A helical surface crowded with lysines and arginines poses an awkward chemical problem. Those side chains are flexible and costly to strip of water, and the hydrophobic residues among them can be reached only if the charges are accommodated too. That is the task for an antibody Fv directed at the S23 ribosomal protein from Bacteroidota, whose sequence here may represent a single domain.

Target: MVEKTKFKFEKLRIWQDAMNLGEQINLIADDFPKKEAYNLSSQICRAADSVALNISEGSIVQSKPEFRKFLGYSVRSLAEVVTCLYKASNRAYISDKEFEKLYDCCFKLMNMIIAFRNKI

Starting Fv: VH: QVQLVQSGAEVKKPGSSVKVSCKASGGNFLYAITHWVRQAPGQGLEWMGGIFPFFDTTDYNQRFKGRVTITADESTSTAYMELSSLRSEDTAVYYCARDSDESTAFGTFAYWGQGTLVTVSS VL: DIVMTQTPLSLSVTPGQPASISCRSSQSLLNEFGQNLLHWYLQKPGQSPQLLIYFASNRASGVPDRFSGSGSGTDFTLKISRVEAEDVGVYYCMQDLPDTATFGQGTKLEIK

In silico complex, binder last:
């Protein structure tokens, strides 16, 4: 089997967790009503995917100030995901249990990104 | 779950150098900063510097005036601290400490080695 | 240079009584997300330091709830509500703003 992990960011826990968040959000958004396809579904998926995209983009330049800037963008994207989760909950597209799980996931990921950013 | 095991005690003469190792097991070596902290007899803790293997970057306490060199070997999960031009006042216990890469205490000196006594005497 | 100043430097406490240790930084330890990059460590006699409190107020895993941290910006306090014999040792505050770390001088806690 060919080696898969040639980019350093692939081994970052924050990137791995952000990738997982993006997949979880994609799954729940797929079940939103069709009227949301170009509204809430599109918005939450784009925001969730941006978390990992910003981590990888920031890391590749090998510049601490640049990486810190992009990690800030990831935190902002998480705030957008949380807002969209509240909208989905208010519209009864997700259960209270689904909301709590994803909300906690976002909160933990945000704290990990901030803590990582603090030490670089 | 992270363990840091340091090399053994050393006795050195003034003007020589010492290199202390810190082997990590558990956790993810690439994504954690390994710090070096020393403690002279009866004295407090003094940060010497740290290395972040992800960027292969080091930060040093300026007080050591370029006498300290910190390196890392990812293949063995081992960090090193070398202190040159030793003086008697460099007699101390030298600790490695590592932040956590996977907990709410992330970015803190969460794990410490057992310490390495370096004695500088004629 | 960031200066970390602890008071008192030595403390003798009757078992069961409270203890309080102050730490002051020469500059603010708040980041732009409202976290204080200030941590507390205990070094028991003959041992390596161990983390007690991180980000000013969060107890590390396994630390009894009689330990608490408070403060923000430049002024921080570690409190022990009821001192026990196992609490003897030297307490250090430490800041770790980006690219730097500084310990306070230490506060030696003894039982009288």
């Amino acid at each position: 089997m060919v080696e898969k992990t040639k980019f350093k960011f692939e081994k970052l826990r924050i990137w791995q967790d952000a990738m997982n968040l993006g997949e979880q959000i994609n799954l729940i958004a797929d079940d939103f009503p069709k009227k949301e396809a170009y509204n809430l579904s599109s918005q939450i998926c784009r925001a969730a995917d941006s978390v990992a995209l910003n981590i990888s983009e920031g890391s590749i330049v090998q510049s601490k100030p640049e990486f810190r800037k992009f990690l800030g963008y990831s935190v902002r994207s998480l705030a957008e995901v949380v807002t969209c989760l509240y909208k989905a909950s208010n519209r009864a597209y997700i259960s209270d249990k689904e909301f709590e799980k994803l909300y906690d996931c976002c909160f933990k990921l945000m704290n990990m990104i901030i803590a990582f950013r603090n030490k670089i | 779950q992270v363990q840091l095991v340091q090399s053994g005690a050393e006795v050195k003469k003034p003007g020589s150098s010492v290199k202390v190792s810190c082997k990590a097991s558990g956790g993810n070596f690439l994504y954690a900063i390994t710090h070096w902290v020393r403690q002279a007899p009866g004295q407090g803790l003094e940060w010497m510097g740290g290395i972040f293997p992800f960027f292969d970057t080091t930060d040093y306490n300026q007080r050591f005036k370029g006498r300290v060199t910190i390196t890392a070997d990812e293949s063995t999960s081992t960090a090193y601290m070398e202190l040159s031009s030793l003086r008697s006042e460099d007699t101390a216990v030298y600790y490695c400490a590592r932040d956590s890469d996977e907990s709410t205490a992330f970015g803190t000196f969460a794990y410490w080695g057992q310490g390495t006594l370096v004695t500088v005497s004629s | 240079d960031i200066v970390m100043t602890q008071t008192p430097l030595s403390l003798s406490v009757t078992p069961g009584q409270p203890a309080s240790i102050s730490c002051r930084s020469s500059q603010s330890l708040l980041n732009e997300f409202g976290q204080n990059l200030l941590h507390w460590y205990l070094q028991k006699p003959g041992q390596s330091p161990q983390l007690l409190i991180y980000f000013a107020s969060n107890r590390a895993s396994g630390v009894p709830d009689r330990f608490s941290g408070s403060g923000s910006g430049t002024d921080f306090t570690l409190k022990i509500s009821r001192v026990e014999a196992e609490d003897v040792g030297v307490y250090y505050c430490m800041q770790d703003l980006p690219d730097t770390a500084t310990f306070g001088q230490g506060t030696k806690l003894e039982i009288k």

Every structure and every effect on binding described here comes from a computational prediction of the interface, and none is measured. Residues are numbered sequentially along each chain, without an antibody numbering scheme.

## Light-chain L37Q

This mutation replaces a leucine in CDR-L1 with a polar glutamine. The starting design has no reliable placement on the target, so the leucine has no contacts to assign.

The modelled interaction is essentially unchanged, and the starting design is kept. The variant's placement is also uncertain, so the comparison says little about what this position prefers.

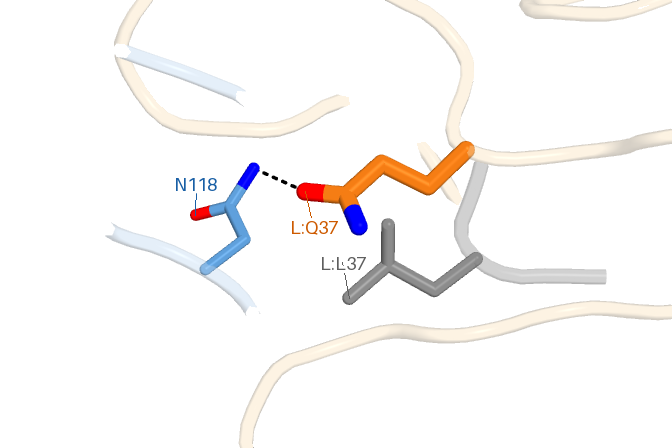
Light-chain L37Q, with the old side chain in gray, the new one in orange and target Asn118 in blue. Only one of the repeated predictions is pictured each time, with dashes for its possible hydrogen bonds; the text goes by what most predictions agree on, which may be fewer bonds.

## Light-chain F33I

In the same loop, light-chain Phe33, whose partners are likewise undefined, trades its ring for a branched aliphatic group.

The mutation is predicted to be damaging and is dropped. Lost aromatic surface could matter, but neither design docks convincingly enough for contacts to explain the result.

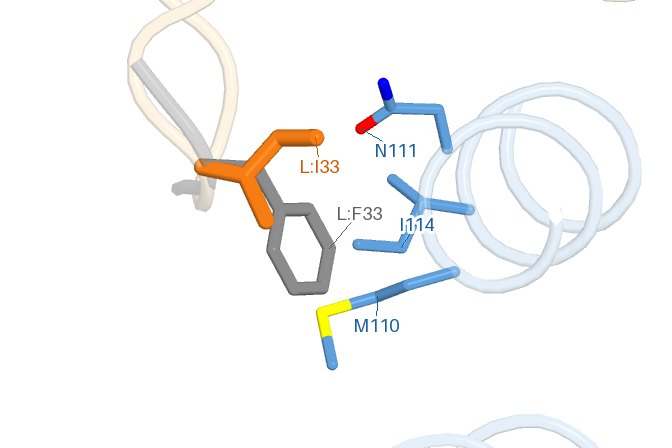
Light-chain F33I with target Met110, Asn111 and Ile114, the old binder laid onto the new pose.

## Heavy-chain Y31F/E102D

Two conservative mutations come together: heavy-chain Tyr31 in CDR-H1 loses its hydroxyl, and heavy-chain Glu102 in CDR-H3 is shortened by a methylene. Neither original residue has dependable contacts.

The modelled interaction gets stronger, making this the best design so far, and the Fv now takes up a defined position. Heavy-chain Phe31 rests against target Lys11 and Leu12. Heavy-chain Asp102 meets target Leu12, Arg13 and Phe116 and hydrogen-bonds to the backbone of that arginine. A nonpolar ring beside a short hydrogen-bond acceptor plausibly suits this patch, though this variant cannot apportion the credit.

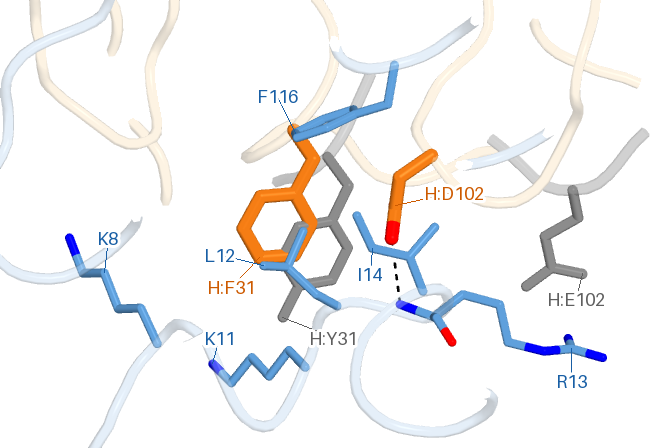
Heavy-chain Y31F/E102D with target Lys8, Lys11, Leu12, Arg13, Ile14 and Phe116.

## Heavy-chain F55P

Proline replaces heavy-chain Phe55, a CDR-H2 ring that lies across target Ser59, Gln62, Ser63, Lys64 and Phe67.

This variant is expected to be a weaker binder and is set aside. Its placement becomes uncertain, probably because proline removes a broad packing surface, and perhaps also because it constrains the loop's backbone.

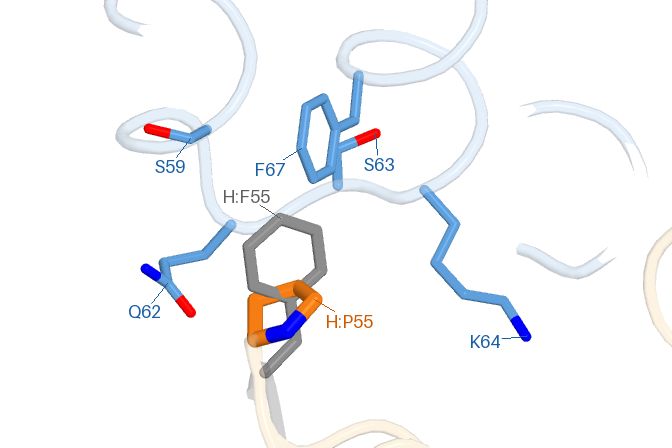
Heavy-chain F55P with target Ser59, Gln62, Ser63, Lys64 and Phe67.

## Heavy-chain F106I

Heavy-chain Phe106 in CDR-H3, which only grazes target Ala115 and Lys119, becomes isoleucine.

The result is a predicted gain, and the mutation is carried forward. The isoleucine itself just brushes target Ala115. Elsewhere, heavy-chain Ile33 reaches target Lys119 and heavy-chain Phe52 reaches target Phe116, while heavy-chain Ala105 leaves target Met112. Removing a bulky, little-used ring may let the neighbouring loops settle more closely.

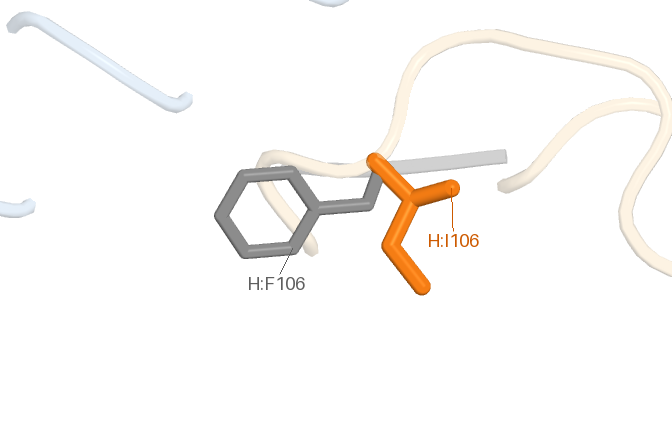
Heavy-chain F106I, with no target residue near enough to be drawn.

## Heavy-chain F31Y

This mutation returns the hydroxyl to heavy-chain Phe31, which sits against target Lys11 and Leu12.

The modelled interaction gets much weaker, and the complex loses its defined arrangement. Phenylalanine stays. Because heavy-chain Asp102 is still present, this variant isolates the effect of the hydroxyl, which probably either lacks room or is buried without a hydrogen-bond partner.

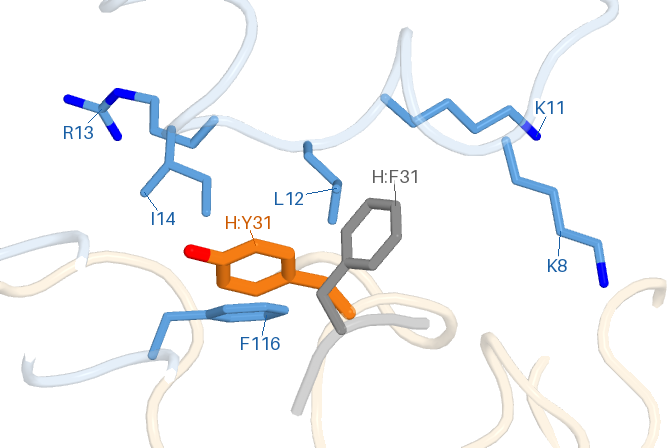
Heavy-chain F31Y with target Lys8, Lys11, Leu12, Arg13, Ile14 and Phe116.

## Light-chain P98T

Threonine takes the place of light-chain Pro98, a CDR-L3 residue that leans on target Arg68.

The change is expected to reduce affinity and is not kept. Threonine finds no lasting contact, and the adjacent light-chain Asp99 loses its salt bridge to target Lys64. The proline may both supply packing and hold the loop so that its acidic neighbour faces the target.

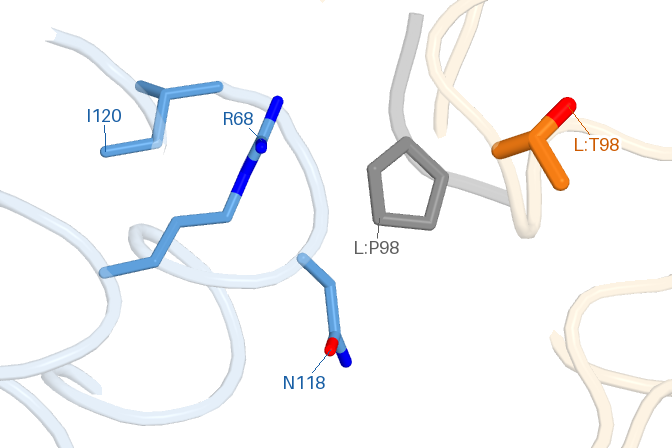
Light-chain P98T with target Arg68, Asn118 and Ile120.

## Heavy-chain F55L

Here leucine replaces heavy-chain Phe55, the ring spanning target Ser59, Gln62, Ser63, Lys64 and Phe67.

A predicted loss follows, so phenylalanine is retained. Leucine reaches only target Gln62 and Lys64. Heavy-chain Thr57 picks up that lysine too, but heavy-chain Ser103 loses target Arg13. Together with the proline variant, this suggests that the patch needs the breadth of a ring as well as its hydrophobicity.

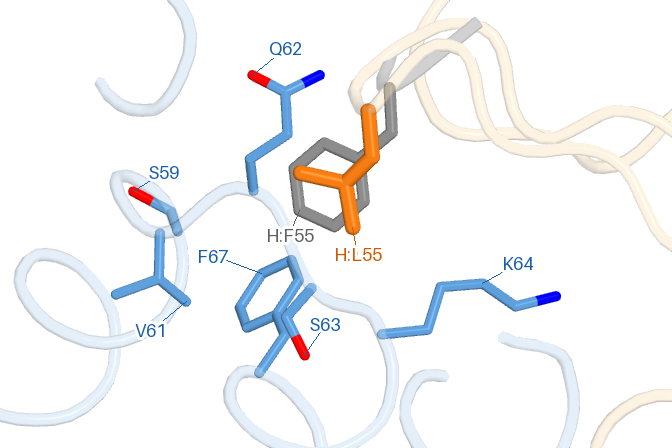
Heavy-chain F55L with target Ser59, Val61, Gln62, Ser63, Lys64 and Phe67.

## Heavy-chain F54W

Next door in CDR-H2, heavy-chain Phe54 touches target Lys8, Ser59 and Phe67. The mutation enlarges it to tryptophan.

This is predicted to be severely damaging and is discarded. The Fv no longer docks in a trustworthy way. The indole may be too large for the space, although there is no reliable structure in which to check for a clash.

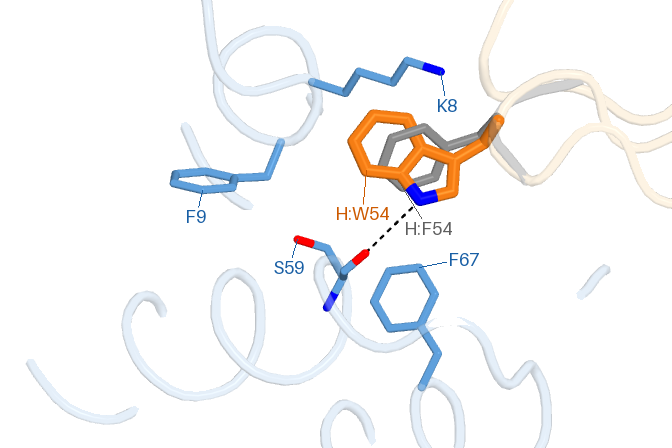
Heavy-chain F54W with target Lys8, Phe9, Ser59 and Phe67.

## Heavy-chain D102R

In the best design so far, heavy-chain Asp102 nestles among target Leu12, Arg13, Ile14 and Phe116, hydrogen-bonding to the backbone of target Arg13 and Ile14. Arginine lengthens the side chain and reverses its charge.

The variant is expected to be a far weaker binder, and aspartate stays. No dependable complex emerges. Arginine cannot accept hydrogen bonds from backbone amides as a carboxylate does, and its bulk and charge are probably unwelcome on this basic surface.

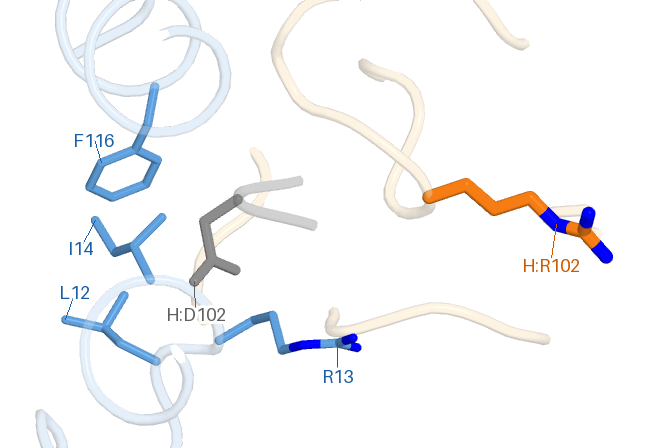
Heavy-chain D102R with target Leu12, Arg13, Ile14 and Phe116, the variant laid onto the earlier design's pose.

## Heavy-chain D102F/light-chain E32Y

Two acids become aromatics. Heavy-chain Asp102 holds the backbone of target Arg13 and Ile14, while light-chain Glu32 in CDR-L1 forms a salt bridge with target Arg117.

The predicted loss is large, and neither mutation is kept. Heavy-chain Phe102 lies against target Ala115, Phe116 and Lys119 without the backbone hydrogen bonds, and light-chain Tyr32 has no consistent partner. New hydrogen bonds link heavy-chain Phe54 to target Lys8 and heavy-chain Thr108 to target Lys119. However, heavy-chain Phe52, Phe55 and Ala105 lose target Lys64, Ser59 and Asn111, respectively. The new contacts apparently cannot replace the polar anchors, though the blame cannot be divided between the mutations.

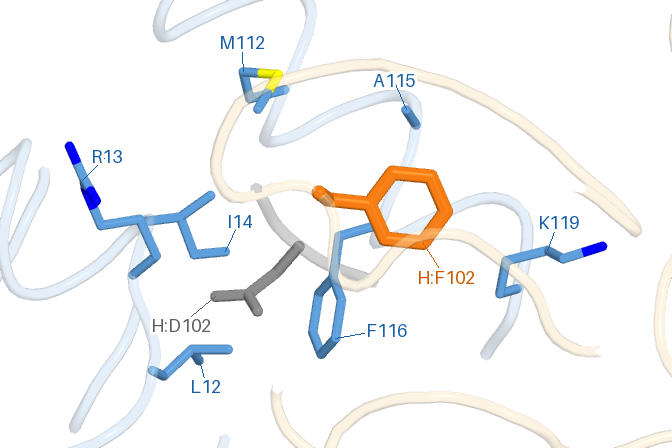
Heavy-chain D102F with target Leu12, Arg13, Ile14, Met112, Ala115, Phe116 and Lys119.

## Light-chain L37T

Light-chain Leu37, which now rests on target Asn118, is changed to the shorter, polar threonine.

Modelled binding weakens sharply, the placement becomes unreliable, and leucine is retained. Threonine may fall short of the asparagine or disturb CDR-L1. Glutamine was predicted to be tolerated here, but in a design that had no defined interface to lose.

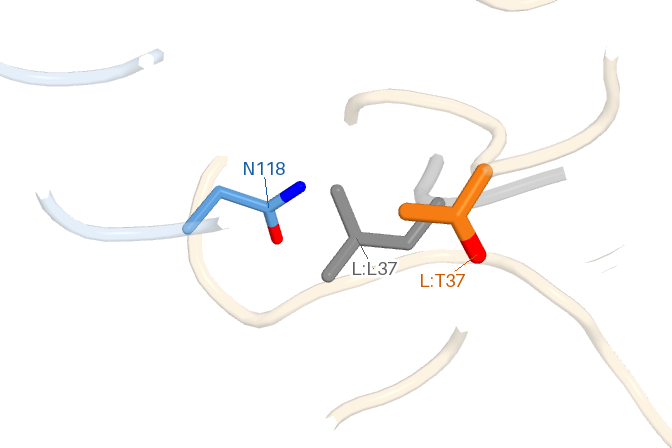
Light-chain L37T with target Asn118.

## Light-chain N31A

Light-chain Asn31 in CDR-L1 hydrogen-bonds to target Asn118. Alanine removes its amide group.

The mutation is expected to enhance affinity greatly, and this variant becomes the best design so far. Alanine makes only glancing contact with target Asn118, but light-chain Phe33, Gln35 and Phe55 gain packing against target Gly72, Ile114 and Ala115, respectively. Heavy-chain Ile33 gives up target Lys119. The asparagine may have held the light chain away from the surface, costing more in packing than its hydrogen bond returned.

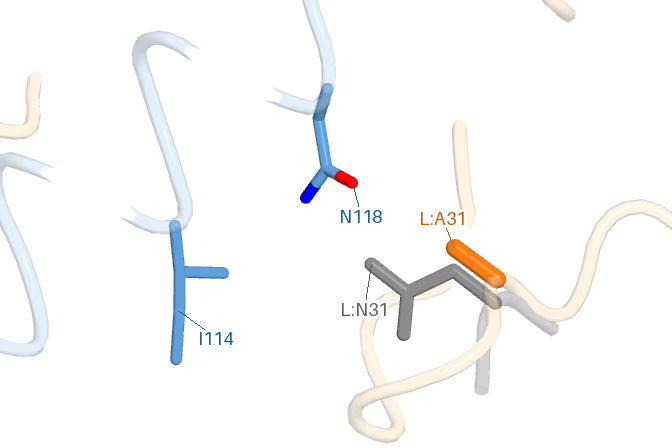
Light-chain N31A with target Ile114 and Asn118.

## Heavy-chain F31L

Heavy-chain Phe31, still against target Lys11 and Leu12, becomes leucine.

The modelled interaction gets weaker, so the ring remains. Leucine keeps target Leu12 but misses Lys11. Heavy-chain Phe54 gains a backbone hydrogen bond with target Lys8 while losing target Phe67, and that lysine loses both its packing with heavy-chain Leu30 and its salt bridge with heavy-chain Glu74. Leucine seems to underfill a site that also disfavors tyrosine's hydroxyl.

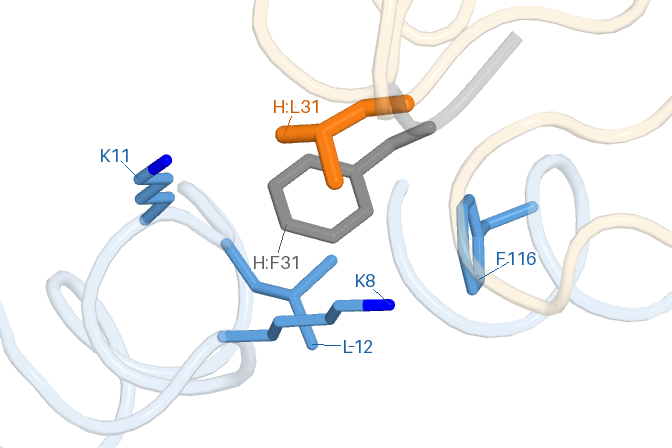
Heavy-chain F31L with target Lys8, Lys11, Leu12 and Phe116.

## Heavy-chain F52P

Proline is substituted for heavy-chain Phe52, the CDR-H2 residue bridging target Lys64, Phe116 and Ile120.

Affinity is expected to fall steeply, and the variant is dropped. Proline only skims target Lys64 and Lys119. Heavy-chain Ile33 and Pro53 move onto target Lys119, with Pro53 also meeting target Phe116. Meanwhile heavy-chain Phe55 loses target Ser59, heavy-chain Glu74 its salt bridge to target Lys8, and heavy-chain Ser100 its backbone hydrogen bond with target Lys119. Such scattered changes suggest that the heavy chain seats differently without this ring.

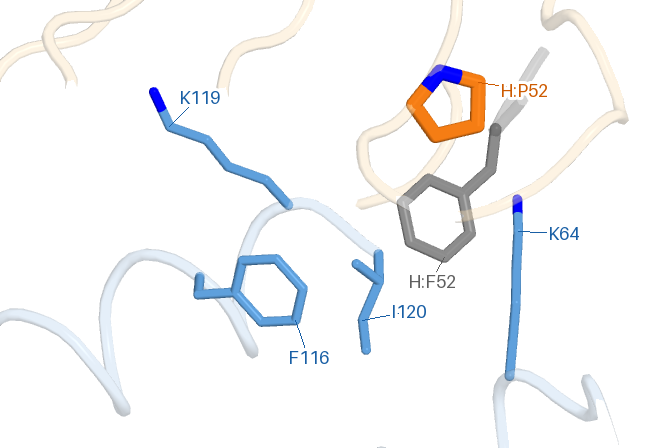
Heavy-chain F52P with target Lys64, Phe116, Lys119 and Ile120.

## Heavy-chain T108G

Heavy-chain Thr108 in CDR-H3 lies against target Lys119. Glycine removes the side chain altogether.

The mutation is predicted to be advantageous and is kept. Glycine has no persistent contact of its own, but heavy-chain Ser100 gains a hydrogen bond to target Lys119. Extra room or backbone freedom probably lets the serine and lysine meet.

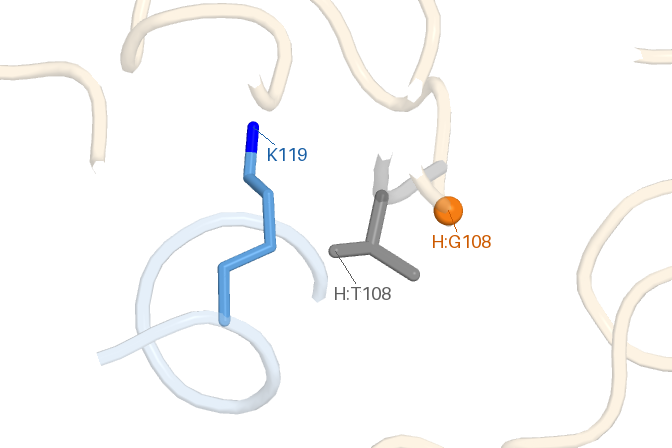
Heavy-chain T108G with target Lys119.

## The resulting design

The best design overall carries heavy-chain Y31F/E102D/F106I/T108G and light-chain N31A. It is expected to be a much stronger binder than the start, and its interface is predicted with confidence.

Final Fv: VH: QVQLVQSGAEVKKPGSSVKVSCKASGGNFLFAITHWVRQAPGQGLEWMGGIFPFFDTTDYNQRFKGRVTITADESTSTAYMELSSLRSEDTAVYYCARDSDDSTAIGGFAYWGQGTLVTVSS VL: DIVMTQTPLSLSVTPGQPASISCRSSQSLLAEFGQNLLHWYLQKPGQSPQLLIYFASNRASGVPDRFSGSGSGTDFTLKISRVEAEDVGVYYCMQDLPDTATFGQGTKLEIK

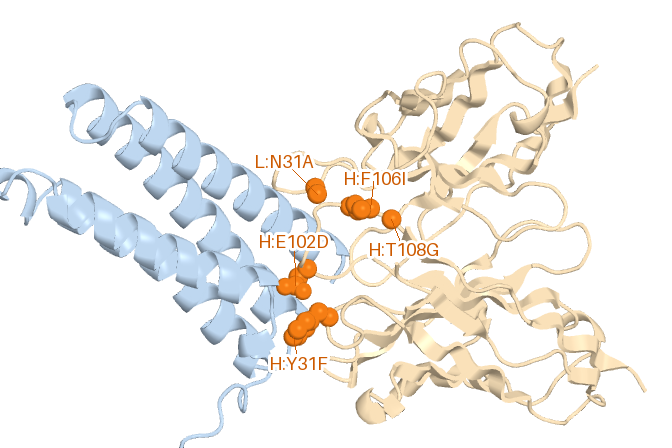
The whole final complex, with the target in pale blue, the binder in pale orange and the side chains that differ from the start as orange spheres.

## What this target wants

The predictions favor phenylalanines at heavy-chain positions 31, 52, 54 and 55, where flat rings can lie against the target's hydrophobic residues and the stems of its lysines. The fit appears specific: tyrosine or leucine at 31, proline at 52, tryptophan at 54, and proline or leucine at 55 all weaken the modelled interaction.

They also favor well-placed acids. Heavy-chain Asp102 engages the backbone of target Arg13 and Ile14. Light-chain Glu32 pairs with target Arg76 and Arg117, and light-chain Asp99 with target Lys64 and Arg68, while heavy-chain Asp59 and Glu74 pair with target Lys64 and Lys8, respectively. None of those salt-bridging residues is mutated alone, so their individual worth is uncertain. The predictions argue against arginine at heavy-chain 102, and against making that position and light-chain 32 aromatic together.

On the light chain, they favor keeping Leu37 against target Asn118, Pro98 against target Arg68, and Phe33, which ends up covering target Gly72, Val75, Ile114 and Arg117. Near target Ala115, Asn118 and Lys119, they favor less bulk at three positions: alanine at light-chain 31, isoleucine at heavy-chain 106 and glycine at heavy-chain 108. Each touches the target little or not at all, and appears to help by letting other residues reach it.